The target is a universal stress protein family member from Pseudomonadota: MYFKNLLVAVDGSDHAMKALELAVQLEDKFDSNLHILSVYRHYGMFESSHSLVRPRQELAGPDEALRQIAQEIVDMAAKRAEELGATGIKKVVKRGKAARTILEYSKDKGIDCIVMGKRGIGDGGGGLLGSTSNRVATLAHCTCITVK

The starting design is an 81-residue minibinder: SKEEWELFEKPARTIQETALYTVRQLKKEKDPENIAEYLDLLRGLIKLYETLPRQGGAKPTKKMKQAKKDYKKFKKEAENN

The predicted pose of the binder on its target:
């Protein structure tokens, strides 16, 4: 049976919000568990333990700011999904490379359908699938839907 | 609505603050690898800021306009070195 555990990857783009809207429709039709995931990038200059450029503890530099942005994006997406009628949403924020993290989370949580935008924030122009969506669609263990 | 406006404004403010911080780091960073990472971060923040939904199609703040100018300047400097 498909669409038992849905994942939508969101990054604040219009394509991701369209992907969210589709994911909510699938959740409603199949009574799915909906996971909303945002991934924020890891930057090596902010690596923990012995970072040579370490900000004060109150701000922890841009790594904490990126986590906060990702959390705010997930909160925005979850609020929108609730307005559209979704229930039982799991909000998830992860740090890492976007495609790898999406694939790892999906396998770990038994996601059977990944829904994502055709293009994300970090993708250039050109009308092709974004690098994240293309890699996920190529490597996913499960159904992957890319939304235009 | 007021709730939609508040939901979108908070990430935009956090993004702006992070972009301004990133510009400050670029002004004093000397390591080319770190410069490249800060430029990538700043590019992503500017792009995200420009694509967030905002009430009434709000225009970029003066601070974000300046951050975009600074990004272009630092990017060009890094390419010439």
């Amino acid at each position: 049976m498909y669409f038992k555990n849905l994942l939508v990857a969101v990054d604040g783009s219009d394509h991701a919000m369209k992907a969210l809207e589709l994911a909510v429709q699938l959740e409603d039709k199949f009574d799915s568990n909906l996971h909303i995931l945002s991934v924020y990038r890891h930057y090596g200059m902010f690596e923990s333990s012995h970072s040579l450029v370490r900000p004060r503890q109150e701000l922890a530099g841009p790594d904490e700011a990126l986590r906060q942005i990702a959390q705010e994006i997930v909160d925005m997406a979850a609020k929108r999904a609730e307005e559209l009628g979704a229930t039982g949403i799991k909000k998830v924020v992860k740090r890492g490379k976007a495609a790898r993290t999406i694939l790892e989370y999906s396998k770990d949580k038994g996601i059977d359908c990944i829904v994502m935008g055709k293009r994300g924030i970090g993708d250039g122009g050109g009308g092709l699938l974004g690098s994240t969506s293309n890699r996920v669609a190529t490597l996913a263990h499960c159904t992957c839907i890319t939304v235009k | 609505s007021k709730e939609e406006w508040e939901l979108f404004e908070k990430p935009a403010r956090t993004i702006q603050e992070t972009a301004l911080y990133t510009v400050r780091q670029l002004k004093k960073e000397k390591d080319p690898e770190n410069i490249a990472e800060y430029l990538d971060l700043l590019r992503g923040l500017i792009k995200l800021y420009e694509t967030l939904p905002r009430q009434g199609g709000a225009k970029p703040t003066k601070k974000m306009k300046q951050a975009k100018k600074d990004y272009k300047k630092f990017k060009k400097e890094a390419e010439n070195n």

The site centres on a target helix running from Pro62 to Glu83, where nonpolar Leu66, Ile69, Ile73 and Met76 sit among polar and charged neighbours. Nearby are the target's Arg41 to Phe46 stretch and its loops around Gly12 and Ile121. The binder covers this surface with its first two helices.

All structures and outcomes here are computed predictions, so real binding may differ. Each variant is built from, and compared with, the best design so far, called the reference.

Suppose someone swaps in E4D, K10I and G44A. Is that an upgrade for binding?

Result: No, the prediction is more of a wash. Shortening binder residue 4, in helix 1, takes its negative charge away from the target's Glu83. Binder Ile10 rests on target Glu72 as the lysine did, and Ala44 in helix 2 still only grazes target Ile121. The starting design remains the reference.

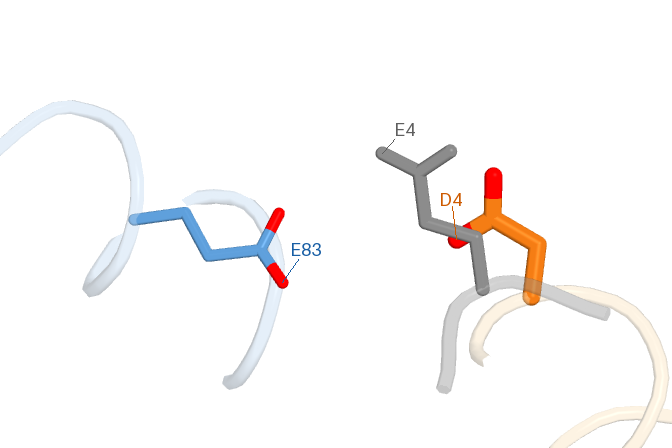
E4D beside target Glu83, with the old side chain in gray, the new one in orange and target residues in blue. Throughout, dashed lines are the polar contacts of just the one model drawn; the text follows the consensus of the predictions, so the two can differ.

Is the L41Q, L45M variant an improvement or a regression?

Result: A large predicted regression. In the reference's helix 2, Leu41 lies against target Tyr43 and Leu66, while binder Leu45 brushes target Leu66 and Ile69. The variant cannot be placed reliably on the target. A polar glutamine may suit that greasy patch poorly, though the two changes are not separated.

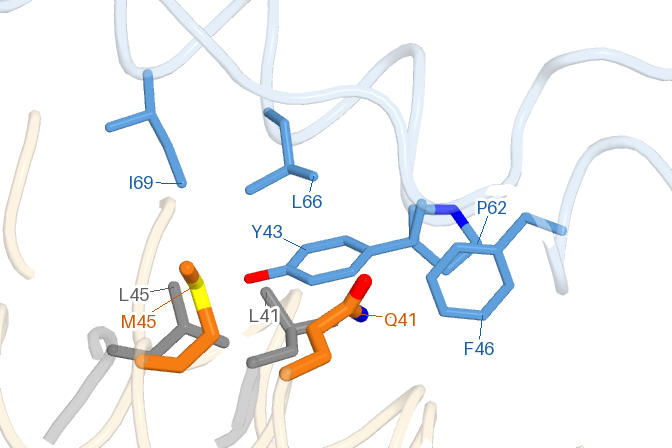
L41Q and L45M with target Tyr43, Phe46, Leu66 and Ile69.

With T18I and L45I present, does this become a poorer binder?

Result: Yes, it is predicted to be poorer. Ile18 in binder helix 1 settles on target Ala65 and Leu66, where threonine made only light contact with that helix, and binder Ile45 stays peripheral. Elsewhere, binder Lys10, Glu37 and Leu48 lose their packing against target Glu72, Tyr43 and Ile73, respectively. The local gain may come at the expense of the wider fit.

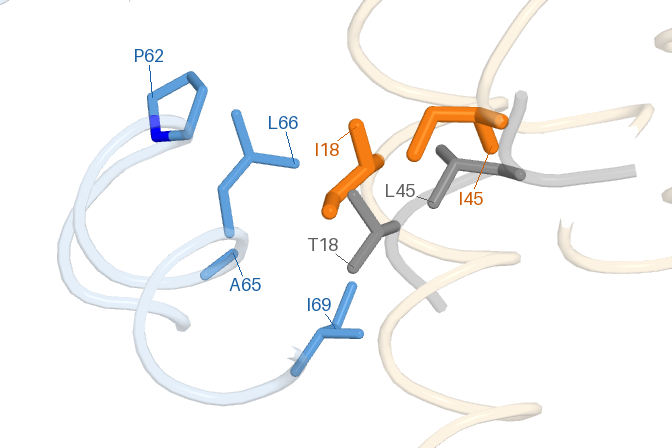
T18I and L45I with target Pro62, Ala65, Leu66 and Ile69.

Would swapping in K47L be an upgrade?

Result: No, predicted binding is about level. Lysine and leucine at this helix 2 position both lean on target Ile121, suggesting that the contact needs a hydrocarbon surface and cares little about charge.

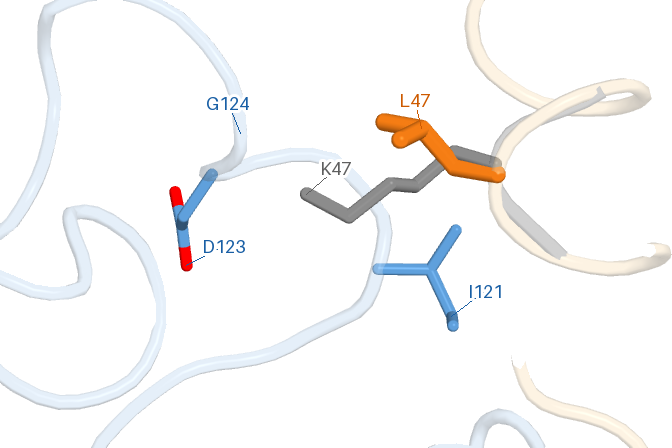
K47L near target Ile121, Asp123 and Gly124.

Does the L7A, L41W variant improve on the reference or fall behind it?

Result: It falls far behind in the prediction. Binder Leu7 had covered target Met76 and Lys79, and binder Leu41 had met target Tyr43 and Leu66. No dependable bound arrangement emerges now. Lost packing in helix 1, crowding by tryptophan in helix 2, or both could be responsible.

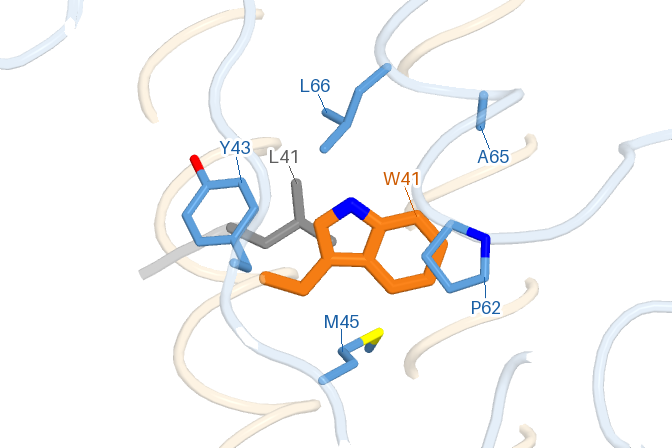
L41W among target Tyr43, Met45, Pro62 and Leu66.

Suppose T14R is present. Does binding suffer?

Result: No, it is predicted to improve. Thr14 in binder helix 1 touched target Gln68 and Ile69 and hydrogen-bonded to Glu72. Arginine keeps that packing, hydrogen-bonds to Gln68, and lies along Glu72 while forming a salt bridge with it. Its reach and positive tip appear well matched to this polar edge. The variant becomes the reference.

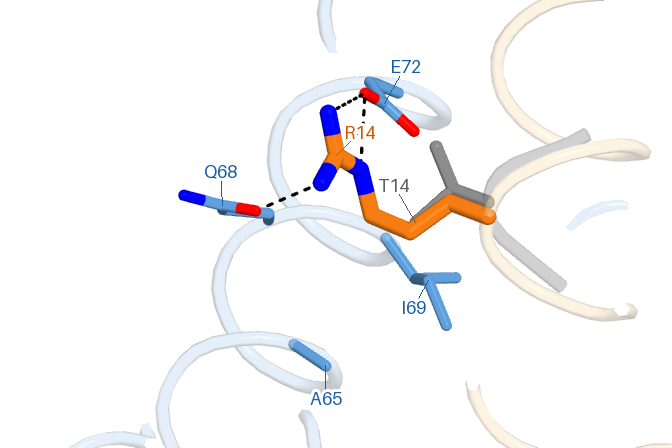
T14R with target Gln68, Ile69 and Glu72.

Suppose someone adds L7F and T18Y. Is that a step up?

Result: No, a large predicted step down. In the reference's helix 1, Leu7 meets target Met76 and Lys79, and binder Thr18 sits against target Ala65. Two aromatic rings may be too bulky here, but the variant's placement is too uncertain to tell.

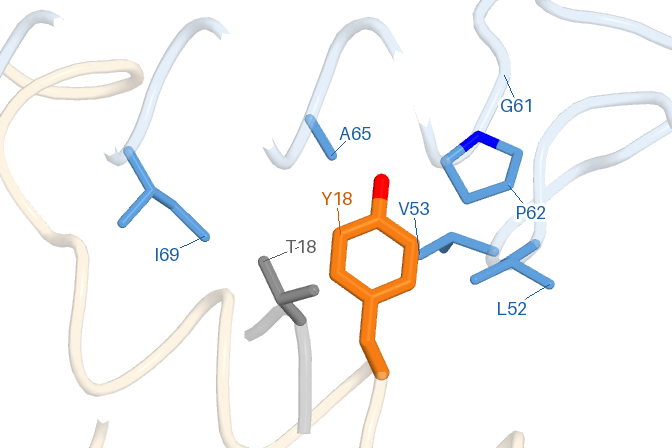
T18Y with target Pro62, Ala65 and Ile69.

In terms of binding, is D40L an improvement or a regression?

Result: A predicted regression. Asp40 in binder helix 2 forms a salt bridge with target Arg41 and both touches and hydrogen-bonds to target Tyr43. Leucine can make neither polar interaction and merely skims Arg41, which probably explains the decline. Binder Glu37 also loses a hydrogen bond to the target's Met45 backbone.

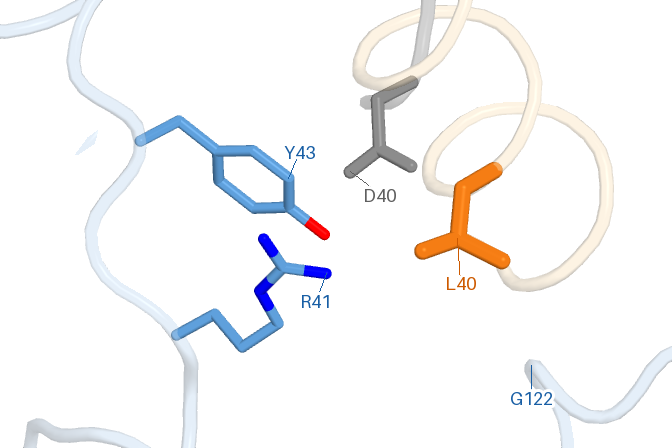
D40L beside target Arg41, Tyr43 and Gly122.

Would Y38I with L41A make a poorer binder?

Result: Yes, a far poorer one by prediction. In binder helix 2, Ile38 still meets target Met45. Binder Ala41 keeps target Tyr43 and Phe46 but no longer reaches Leu66, and binder Arg14 loses its salt bridge. Trimming both side chains may loosen the fit across the interface.

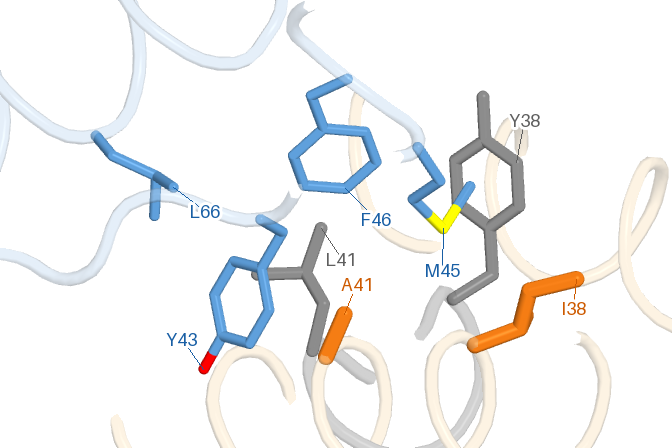
L41A and Y38I with target Tyr43, Met45, Phe46 and Leu66.

Is swapping in E37L and L41V an upgrade?

Result: No, a large predicted downgrade. Binder Glu37, in helix 2, had hydrogen-bonded to the backbone of target Gly44 and Met45. Leucine adds contact with target Phe46 but cannot make those bonds. Binder Val41 holds only target Tyr43, and the binder shifts position, perhaps because a polar anchor and nearby packing go together.

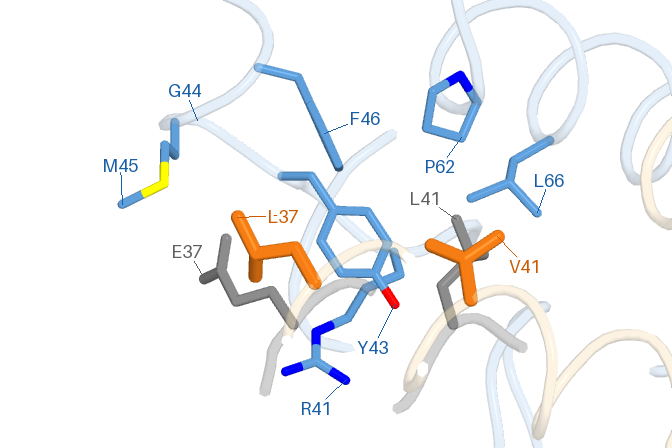
E37L and L41V with target Tyr43, Gly44, Met45, Phe46 and Leu66.

Is the P11L, P53Y variant a gain or a loss against the reference?

Result: A large predicted gain. Pro11 in binder helix 1 touched only target Glu72, whereas leucine also reaches the nonpolar Ile69, Ile73 and Met76, and generally suits a helix better. In helix 2, Tyr53 makes no lasting contact, but binder Arg54 gains a salt bridge and Gln55 a hydrogen bond, both with target Asp14. Removing the second proline may let these neighbours reposition, so either change could contribute. Both carry forward.

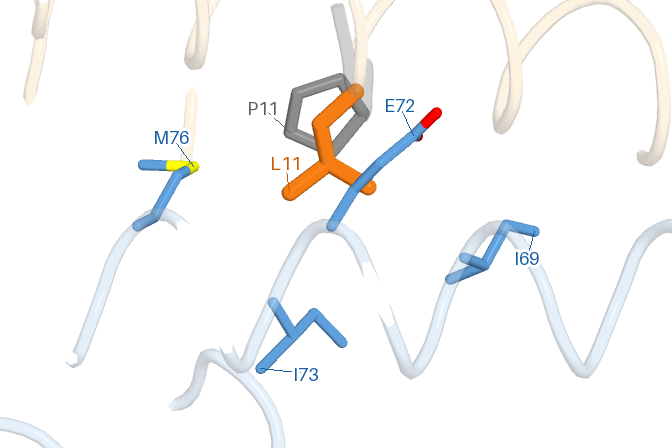
P11L with target Ile69, Glu72, Ile73 and Met76.

Suppose R14I and L41F are present. Is the binder worse off?

Result: Yes, predicted binding is much poorer. Binder Ile14 keeps target Ile69 but gives up arginine's polar bonds to Gln68 and Glu72. Binder Phe41 meets the same partners as leucine did. A new salt bridge from binder Lys10 to target Glu72 apparently cannot offset the lost bonds, the added bulk, or both.

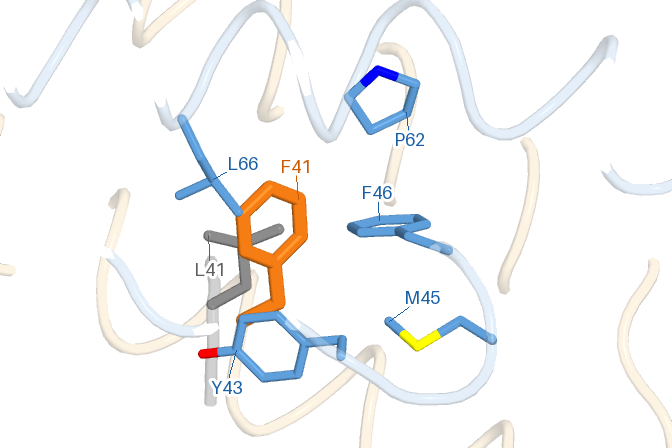
L41F among target Tyr43, Phe46 and Leu66.

Would E4Y be an upgrade for binding?

Result: No, it is modelled as a wash. Near the start of helix 1, tyrosine removes a like-charge pairing with target Glu83 and lies against target Met76, Lys79 and Arg80. These contacts look favorable and do not explain the flat outcome.

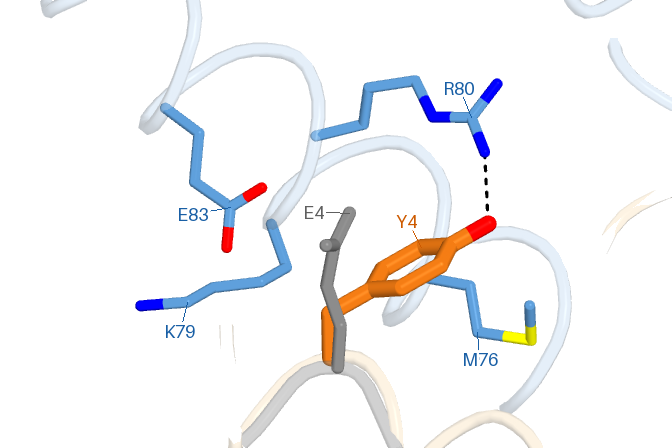
E4Y with target Met76, Lys79, Arg80 and Glu83.

Is L11W with L48N an improvement or a regression?

Result: A large regression in predicted binding. Binder Trp11 reaches target Gly12 and keeps Ile73 and Met76, but leaves Ile69 and Glu72. In binder helix 2, Asn48 keeps target Ile121 and loses Gly12. The ring may fit awkwardly, and a polar amide may be a poor partner for isoleucine.

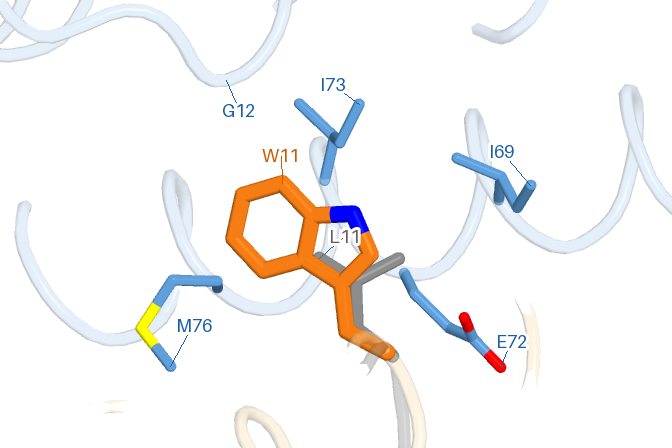
L11W with target Gly12, Ile69, Glu72, Ile73 and Met76.

With E4L, I15V and G56F in place, does the binder get poorer?

Result: No, it is expected to bind better. Binder Leu4 sheds the charge next to target Glu83 and nestles against Lys79, Arg80 and Glu83. Binder Val15 keeps the contact with target Ile69, and Phe56 in helix 2 reaches target Met76, where glycine had no stable partner. Added nonpolar coverage plausibly helps, though no change is isolated. All three enter the reference.

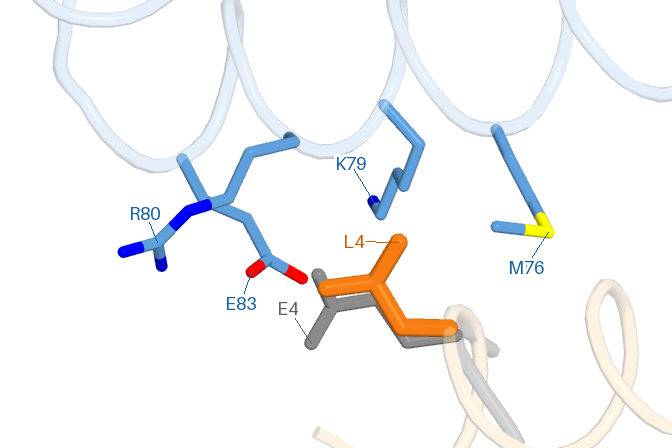
E4L with target Met76, Lys79, Arg80 and Glu83.

Suppose someone restores three starting residues with L4E, L11P and R14T. Is that an upgrade?

Result: No, a steep predicted downgrade. Along helix 1, the like charge returns beside target Glu83, proline touches only target Glu72, and threonine cannot form the salt bridge. This fits the earlier gains, without showing how the loss is shared.

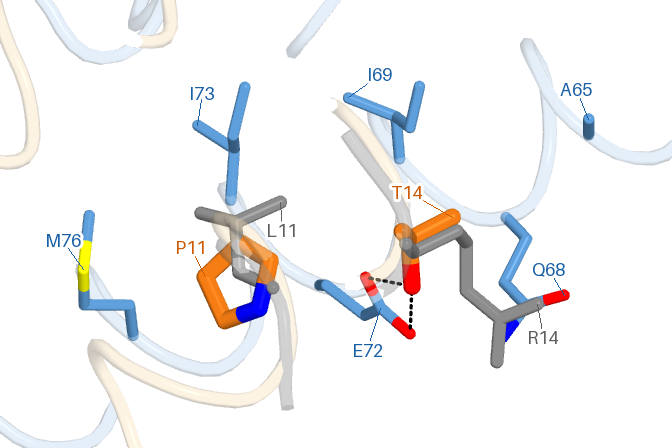
R14T and L11P with target Gln68, Ile69, Glu72, Ile73 and Met76.

Does the D40N, L41V, G44L variant move binding forward or back?

Result: Neither, it is predicted to perform on par, and the reference stays. In binder helix 2, Asn40 loses the salt bridge to target Arg41 but keeps the hydrogen bond to target Tyr43. Binder Val41 touches target Tyr43 and Phe46 but not Leu66, while binder Leu44 makes only glancing contacts. Set beside D40L, this hints that the hydrogen bond matters more than the charge, although the other changes may compensate.

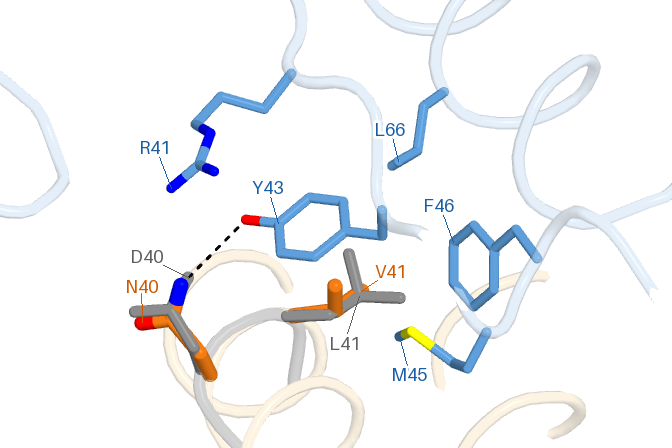
L41V and D40N with target Arg41, Tyr43, Phe46 and Leu66.

Would Y38H, R43N and L45Y together make a poorer binder?

Result: Yes, a much poorer one in the prediction. Along binder helix 2, His38 keeps target Met45, Asn43 loses a faint touch on target Gly122, and Tyr45 presses on target Leu66 and Ile69. The binder shifts, and its Asp40 loses the bonds to target Arg41 and Tyr43. The larger residue at 45 may wedge the helix aside, though it is not tested alone.

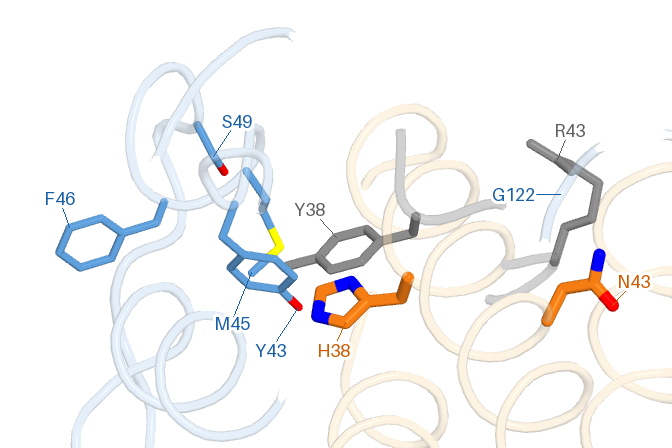
Y38H and R43N with target Tyr43, Met45, Phe46 and Gly122.

The best design overall carries E4L, P11L, T14R, I15V, P53Y and G56F, and is predicted to bind far better than the start, with a confidently modelled interface: SKELWELFEKLARRVQETALYTVRQLKKEKDPENIAEYLDLLRGLIKLYETLYRQFGAKPTKKMKQAKKDYKKFKKEAENN

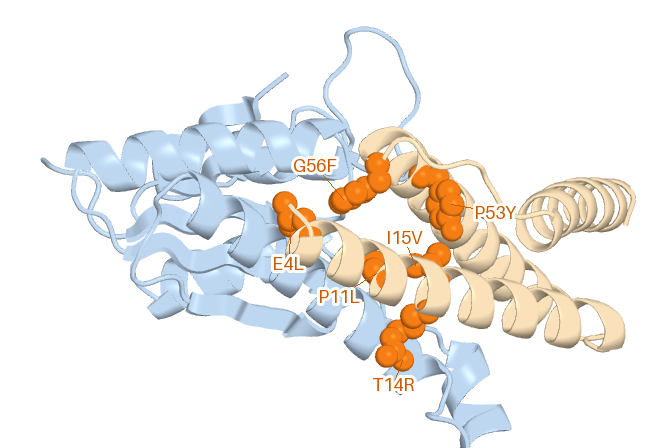
The final complex, with the target in pale blue, the binder in pale orange and side chains that differ from the start as orange spheres.

In binder helix 1, the predictions favor nonpolar coverage of the target helix: Leu11 over target Ile69, Ile73 and Met76, with binder Leu4 and Leu7 extending toward target Lys79. Beside this strip they favor a long, positive side chain at 14, facing target Gln68 and Glu72. That arginine is the only gain traced to a single change.

In helix 2, they favor hydrogen-bonding side chains at 37 and 40, for the target's Gly44 and Met45 backbone and its Tyr43, along with medium aliphatic residues at 41 and 48. Leucine is the safest choice at 41, with valine tolerated in one combination. Farther along, the best design pairs binder Arg54 and Gln55 with target Asp14, and binder Phe56 with target Met76.

The predictions disfavor replacing the polar anchors at binder positions 14, 37 and 40 with hydrocarbon, making 41 or 48 polar, and putting large rings at 7, 11, 18, 41 or 45. Apart from D40L, these warnings come from combined changes, so each is a caution rather than a rule.